# Designing a minibinder against a Weissella DUF2513 domain-containing protein

Target sequence: MKLDYNYLRDVMIAIEAAERRVTTRLRIDGLIQSSPTLQKHSLEETYFVLTQLEDAKLADVVTSAAMDADIGQLTFAGNEFLNNIRSDKVWKSVLTKVAKTAGSASLTIVANLAQLEMSKRLGLN

Starting binder: SPPTPAEEAEAAREVKLSYEGTLLILDDLTFAGADEEEMEDLSEEQKALKEAMKVEMKAAVKEAYETKHFANVNDFSAEVLRIVHDVAAKYQ

This is the structural model for those sequences.
């Protein structure tokens, strides 16, 4: 399944926005019910995004074989990444450059390039 | 335990993709606080500064990619950020 990067951002926003105590963990159904945006996507696609966030260590997520997940909070790296890509201008710029690379960029690479995109600003005097 | 040949090949592939993406981002340097209009209206001195920093950053990133060993993509990304910071600081 191909990763939809804009939907990945939507899932990260949903994890951040879910009303809960910091110690409360969600099931995939609970996350989907908390967000109208996620309800427009298949369970399989949402599960796939969660596996990518888990692998890249951007969220405290444990996926299981029955297309279910135990969903904690975004990690420090996940919050940093989400803050970098909240701007549609920044995110579009990163994704345009990712599309020009010769291979399938992992989410780790995309997150690193998003950090570079934000850091490439130079001082004017 | 040491990485397998397959793990080493995957790490090298990831570093190469990150390198390609890095060069594309550095081709599009911006000045802090400048909007799109300000970037189009840069003075000749500002254009020369931007070009000099771009050339130096890309050359340093290329040198690092070609001459250093990176066990994983995160180590490469950290080196890129260090290079960008150090070159930018030289032009302050």
């Amino acid at each position: 399944m191909k990763l939809d990067y804009n939907y990945l951002r939507d899932v990260m926003i949903a994890i951040e926005a879910a009303e809960r105590r910091v110690t409360t963990r969600l099931r995939i159904d609970g996350l989907i019910q908390s967000s109208p945006t996620l309800q427009k996507h298949s369970l399989e696609e949402t599960y796939f995004v969660l596996t990518q966030l888990e692998d890249a260590k951007l969220a405290d997520v444990v996926t299981s074989a029955a297309m279910d997940a135990d969903i904690g909070q975004l990690t420090f790296a996940g919050n940093e990444f989400l803050n970098n890509i909240r701007s549609d201008k920044v995110w579009k710029s990163v994704l345009t450059k990712v599309a020009k690379t010769a291979g399938s960029a992992s989410l780790t690479i995309v997150a690193n390039l998003a950090q570079l995109e934000m850091s490439k600003r130079l001082g004017l005097n | 335990s040491p990485p397998t040949p397959a793990e080493e090949a995957e790490a090298a592939r990831e570093v190469k993709l990150s390198y390609e993406g890095t060069l594309l981002i550095l081709d599009d340097l911006t000045f802090a606080g400048a909007d799109e209009e300000e970037m189009e209206d840069l003075s000749e001195e500002q254009k020369a500064l931007k070009e000099a920093m771009k050339v130096e950053m890309k050359a340093a990133v290329k040198e690092a990619y070609e001459t250093k060993h990176f066990a994983n993509v995160n180590d490469f990304s950290a080196e890129v950020l260090r290079i960008v910071h150090d070159v930018a600081a030289k032009y302050q």

Every structure and binding outcome here is computed rather than measured.

## The helices and the start of the loop

The first variant combines Leu17Gln and Thr22Ser in binder helix 1 with Ser77Asn in helix 3, and is predicted to bind far more weakly than the starting design. The original residues pack against the target: Leu17 on Gly103 and Ile109, Thr22 on Leu116, and Ser77 on Asn112. The binder now shifts, Gln17 and Ser22 only graze the target, and Asn77 hydrogen-bonds to target Ser106. Lost packing may be responsible, but no single substitution can be blamed. The starting design remains the incumbent, the best so far.

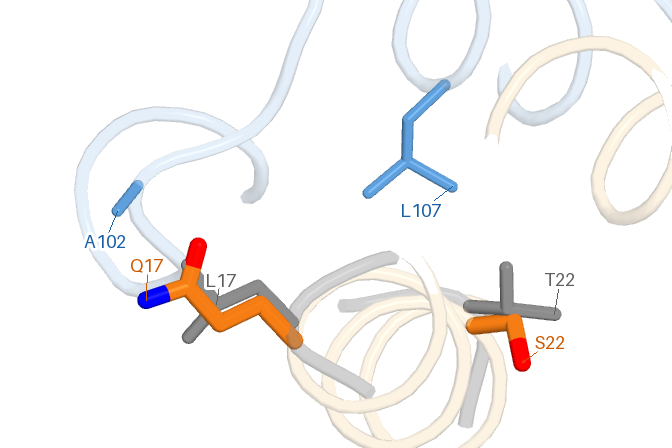
Leu17Gln and Thr22Ser near target Ala102 and Leu107, with old side chains gray, new ones orange and target residues blue. Throughout, dashed lines are the polar contacts of just the one model drawn; the text goes by what most predictions agree on, which may be fewer bonds.

Asp28Arg, in the loop after helix 1, renders the modelled binder far less sticky. Asp28 forms salt bridges with target Lys97 and Lys120, whereas the arginine variant has no reliable placement. A positive charge between two lysines probably turns attraction into repulsion.

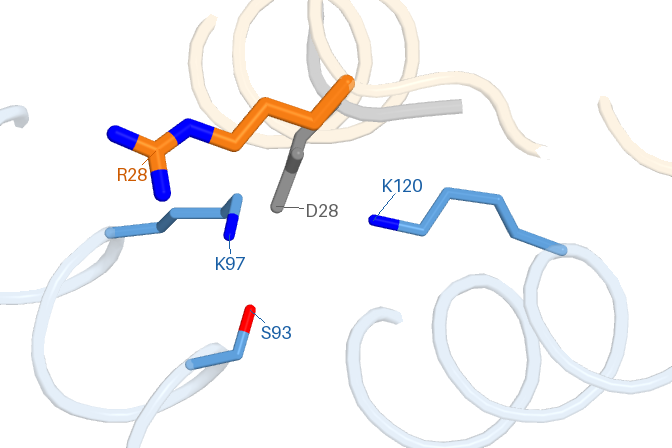
Asp28Arg with target Ser93, Lys97 and Lys120.

Ser77Asp alone is expected to bind much less strongly than the incumbent. Position 77 moves from target Asn112 to Ile109, and the shifted binder loses helix 1 contacts with target Ala102, Gly103 and Ser104. This site may have little room for anything larger than serine.

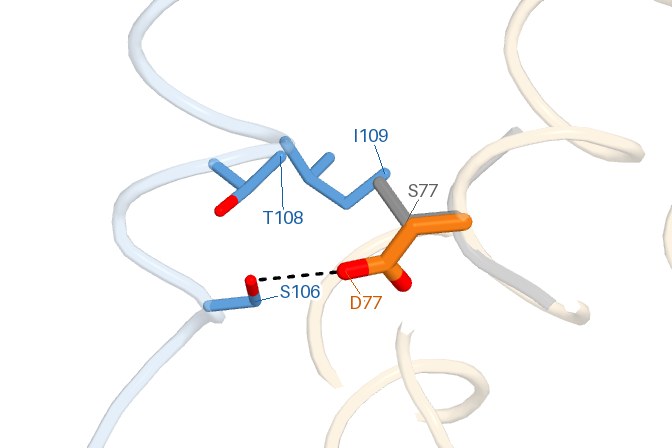
Ser77Asp with target Ser106, Thr108 and Ile109.

The variant carrying Gly21Ser in helix 1 and Ser77Met and Val80Trp in helix 3 is, as modelled, a far weaker binder. Ser21 packs on target Thr101, which glycine only brushed. Met77 adds target Ile109 to its Asn112 contact, and Trp80 adds Leu113 to Leu116. However, the binder sits differently, suggesting that the added bulk does not fit the original arrangement.

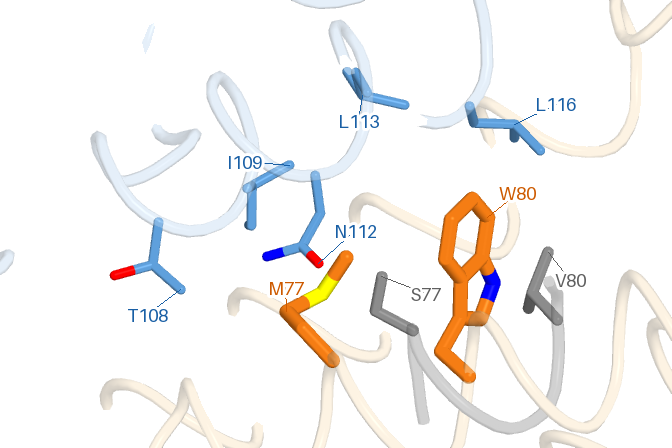
Ser77Met and Val80Trp with target Ile109, Asn112, Leu113 and Leu116.

Thr22Leu makes the binder far less sticky in the prediction. Thr22 rests on target Leu116, and with leucine no dependable complex emerges. Although leucine suits a nonpolar partner, its shape may be a poor fit here.

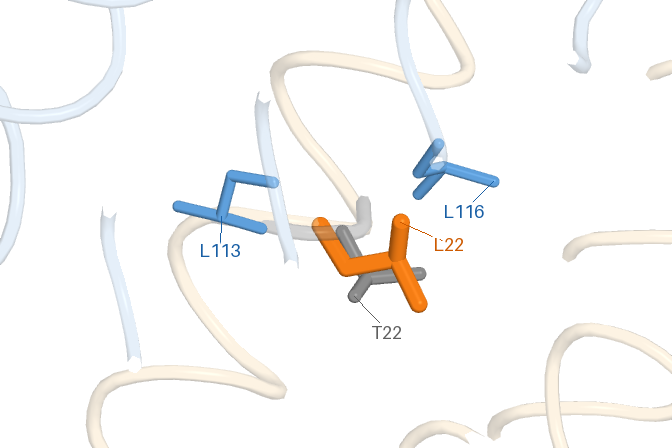
Thr22Leu, overlaid on the earlier complex, with target Leu113 and Leu116.

The Asp28Gln variant is predicted to bind far less strongly than the incumbent, and its position on the target is uncertain. Glutamine can form hydrogen bonds but cannot replace the salt bridges to target Lys97 and Lys120. Merely removing the negative charge, while lengthening the side chain, appears costly.

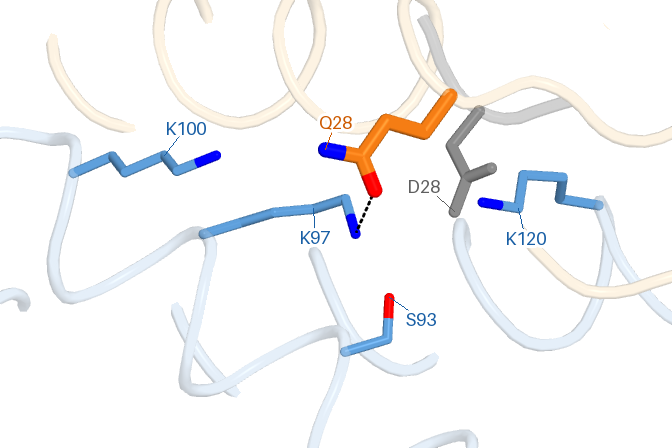
Asp28Gln with target Ser93, Lys97, Lys100 and Lys120.

## The loop and its neighbours

The loop variant Leu29Phe, modelled with the target, is a stronger binder. Leu29 packs on target Leu122, yet Phe29 makes no consistent contact, and the backbone hydrogen bonds from binder Thr30 and Ala32 to Leu122 disappear. Meanwhile, binder Asp28 gains packing on target Lys97, and Met57 on Leu124. The benefit may be indirect, since the contacts do not clearly explain it. This variant becomes the incumbent.

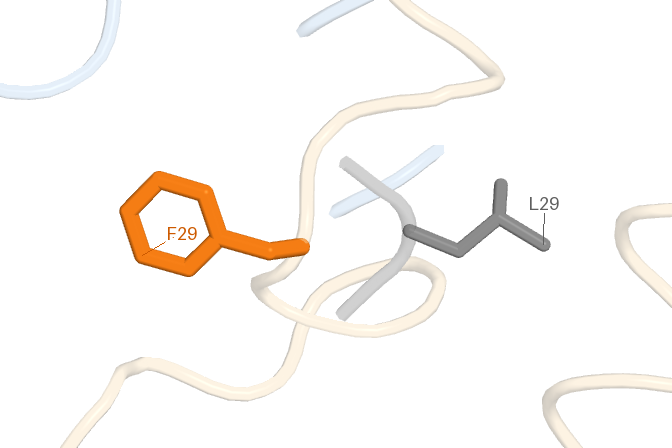
Leu29Phe, with no target residue close enough to be drawn.

Together, Glu20Tyr in helix 1, Asp28Ala in the loop and Ala88Leu in helix 3 leave the modelled binder far less sticky. In the incumbent, Glu20 hydrogen-bonds to the backbone of target Ala102, Asp28 pairs with both lysines, and Ala88 grazes target Leu124. The variant cannot be placed with confidence. Losing Asp28 is a plausible cause, though it is not isolated here.

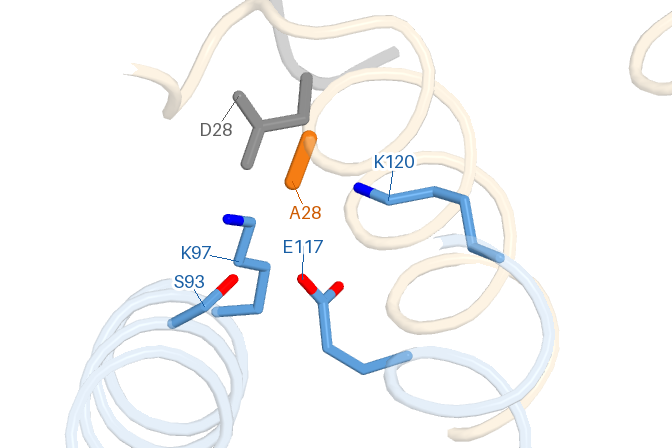
Asp28Ala, overlaid on the earlier complex, with target Lys97, Glu117 and Lys120.

Ile25Trp, in helix 1, is expected to bind much more weakly than the incumbent. Ile25 nestles among target Lys97, Leu113, Leu116, Glu117 and Lys120, and the tryptophan variant finds no convincing placement. The indole ring is probably too large for this enclosed site.

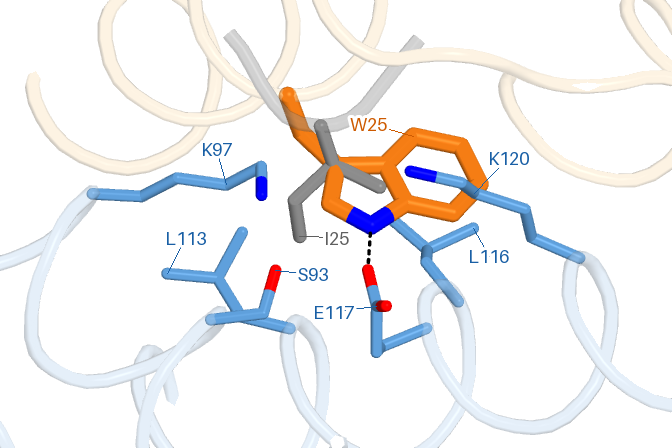
Ile25Trp with target Lys97, Leu113, Leu116, Glu117 and Lys120.

The loop variant Asp35Glu is seemingly no different as a binder in the model. The longer glutamate keeps the salt bridge to target Lys89 and also reaches Arg121. Exposed ion pairs compete with water, which may explain why another adds little. Asp35 stays.

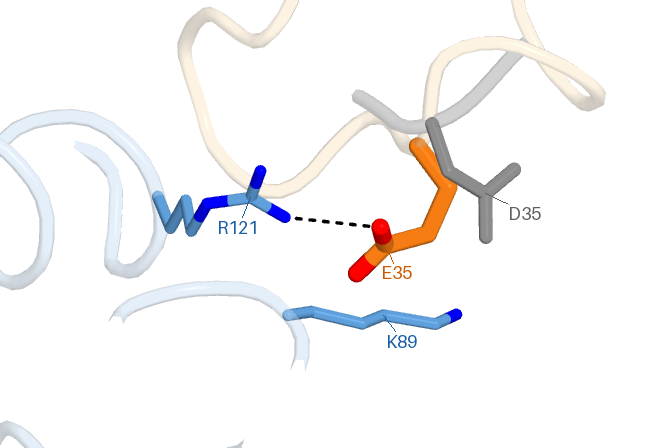
Asp35Glu with target Lys89 and Arg121.

## Helix 1 and the surrounding positions

Leu17Gln and Gly21Leu in helix 1, with Ala88Phe in helix 3, render the binder stickier in the prediction. Gln17 keeps leucine's packing on target Ile109, adds Ala105 and hydrogen-bonds to the backbone of Ser104. Leu21 packs on target Lys97, Val98, Thr101 and Leu113, where glycine made only glancing contact. Phe88 likewise turns a light touch into packing on target Lys120, Gly123 and Leu124.

Binder Phe29 now settles on target Lys120 and Leu124, and Val73 on Ile109, although Glu20 loses its hydrogen bond. Filling vacant space with nonpolar side chains is a likely explanation, but credit belongs to the set, and all three are carried forward. Leu17Gln also appeared in the first variant, so a substitution cannot be judged from one combination.

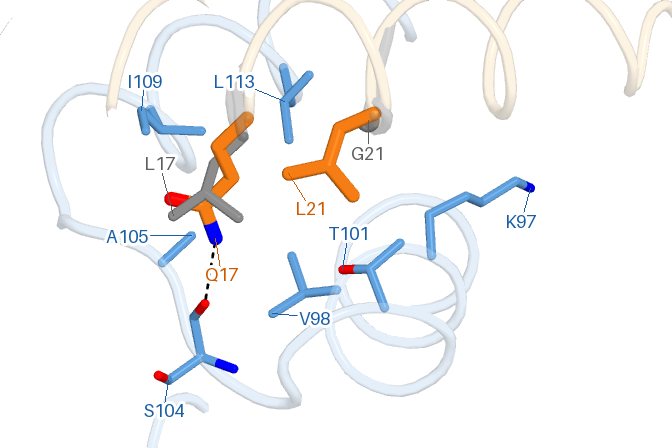
Leu17Gln and Gly21Leu with target Lys97, Val98, Thr101, Ser104, Ala105, Ile109 and Leu113.

The variant with Glu14His and Leu21Ser in helix 1 and Leu81Lys in helix 3 is predicted to bind far less strongly than the new incumbent. Glu14 packs on target Ile109, Leu21 on the patch around Val98, and Leu81 on Gln115 and Leu116. No reliable complex survives the changes, perhaps because two interface leucines become polar at once.

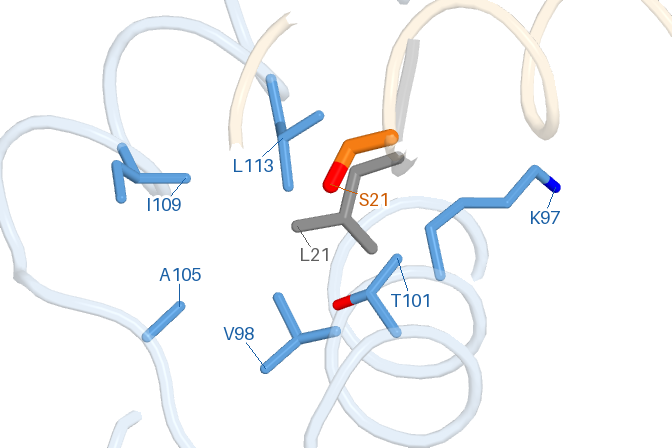
Leu21Ser with target Lys97, Val98, Thr101 and Leu113.

The loop variant Glu36Gln is modelled as neither a stronger nor a weaker binder. Neither side chain holds a contact with the target, so this charge seems unimportant. The incumbent is unchanged.

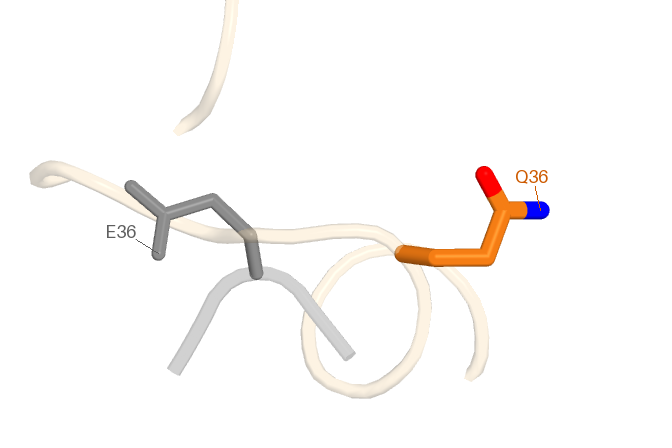
Glu36Gln, with no target residue close enough to be drawn.

Leu24His and Leu26Val in helix 1, with Phe29Ile in the loop, make the modelled binder far less sticky. His24 retains the packing on target Lys97 and gains a hydrogen bond to Thr101. However, Val26 loses a faint contact with target Leu116, and Ile29 only skims Lys120, where phenylalanine covered both it and Leu124. The new hydrogen bond may not repay the lost packing.

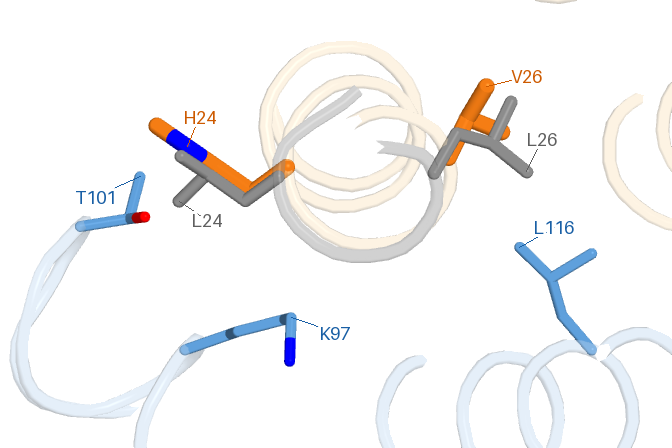
Leu24His and Leu26Val with target Lys97, Thr101 and Leu116.

Ile25Val is expected to bind about as strongly as the incumbent. Valine gives up target Leu113 and Glu117 but still packs on Lys97, Leu116 and Lys120. The site seems to tolerate a slightly smaller branched residue far better than tryptophan. Ile25 is retained.

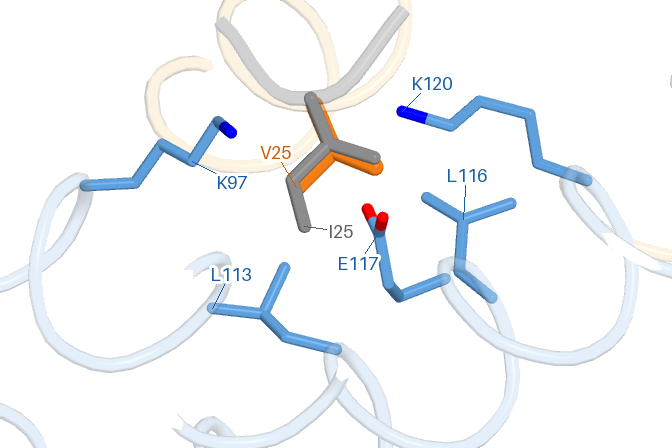
Ile25Val with target Lys97, Leu113, Leu116, Glu117 and Lys120.

## The loop and helix 3

The variant combining Phe31Leu and Ala32Asp in the loop with Val73Leu in helix 3 is, as modelled, much the same as a binder. Leu31 loosens phenylalanine's packing on target Leu124, Asp32 remains at the fringe, and Leu73 adds target Thr108 to valine's Ile109 contact. These effects may be small or may cancel, and none of the substitutions is kept.

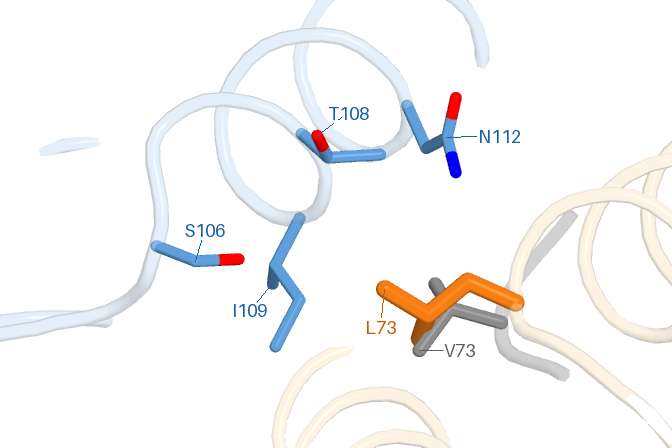
Val73Leu with target Ser106, Thr108, Ile109 and Asn112.

Ala32Glu leaves the binder no more or less sticky in the prediction. Alanine brushes target Arg121, Leu124 and Asn125, whereas glutamate brushes Lys100 without forming a salt bridge. Binder Phe31 gains packing on target Arg121, but position 32 appears peripheral and alanine stays.

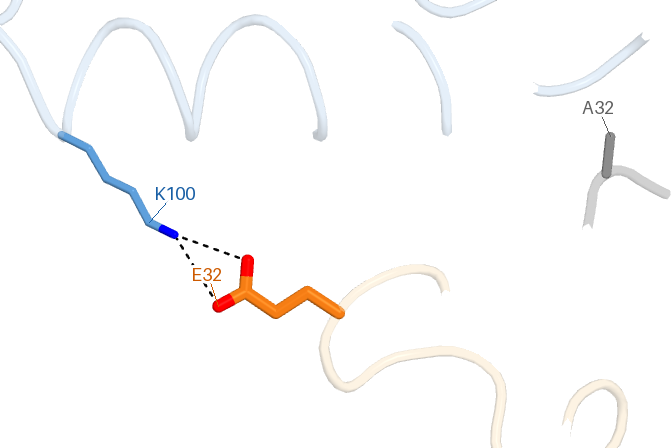
Ala32Glu with target Lys100.

The variant with Asp28Glu and Ala32Leu in the loop and Leu81Gln in helix 3 is predicted to bind far less strongly than the incumbent. Glu28 keeps the salt bridge to target Lys97 and adds one to Lys100, while Leu32 stays marginal. Gln81 loses leucine's close packing on target Gln115 and Leu116, and binder Phe29 leaves target Leu124. Weakened packing is a plausible cause, although the extra length of Glu28 cannot be excluded.

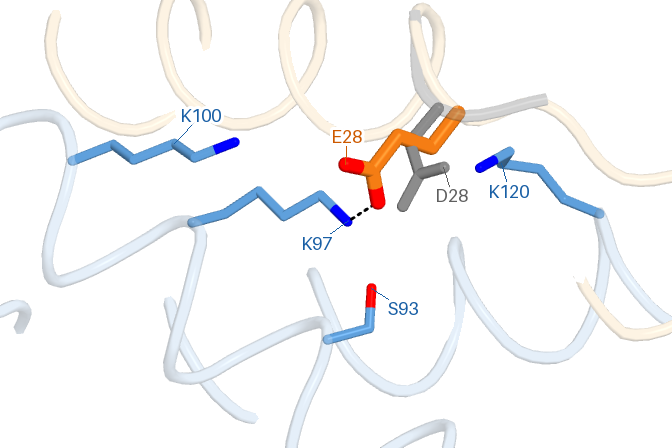
Asp28Glu with target Ser93, Lys97, Lys100 and Lys120.

## The complete interface

The best design carries Leu17Gln, Gly21Leu, Leu29Phe and Ala88Phe. Its interface is modelled with confidence, and it is predicted to bind far better than the starting design.

Final binder: SPPTPAEEAEAAREVKQSYELTLLILDDFTFAGADEEEMEDLSEEQKALKEAMKVEMKAAVKEAYETKHFANVNDFSAEVLRIVHDVFAKYQ

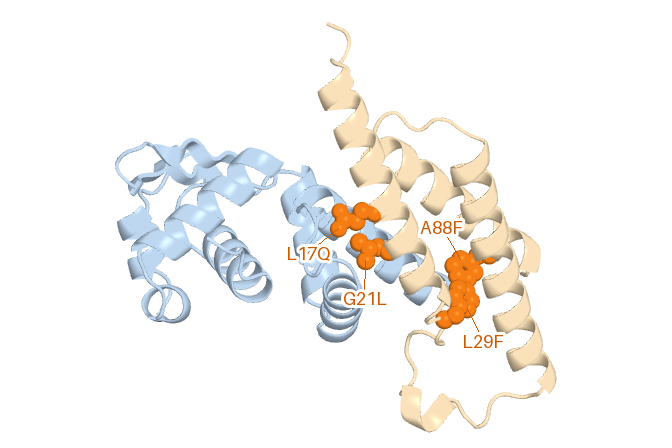
The final complex, with the target pale blue, the binder pale orange and the substituted side chains as orange spheres.

The predictions favor closely fitted nonpolar packing along the target's C-terminal helices. On the binder, this means isoleucine or valine at 25, leucine at 21 near target Val98 and Leu113, leucine at 81 against Leu116, and phenylalanines at 29 and 88 against Lys120 and Leu124. Binder Asp28 supplies a negative charge beside target Lys97, while Gln17 and Asn74 hydrogen-bond to target Ser104 and Asn112. Support for positions 17, 21, 81 and 88 comes only from combined substitutions.

The models disfavor a neutral or positive residue at binder position 28, larger replacements for Thr22, Ile25 or Ser77, and combinations that make Leu21 or Leu81 polar. Loop positions 32, 35 and 36 tolerate some change, but the extra salt bridge from position 35 brings no predicted gain.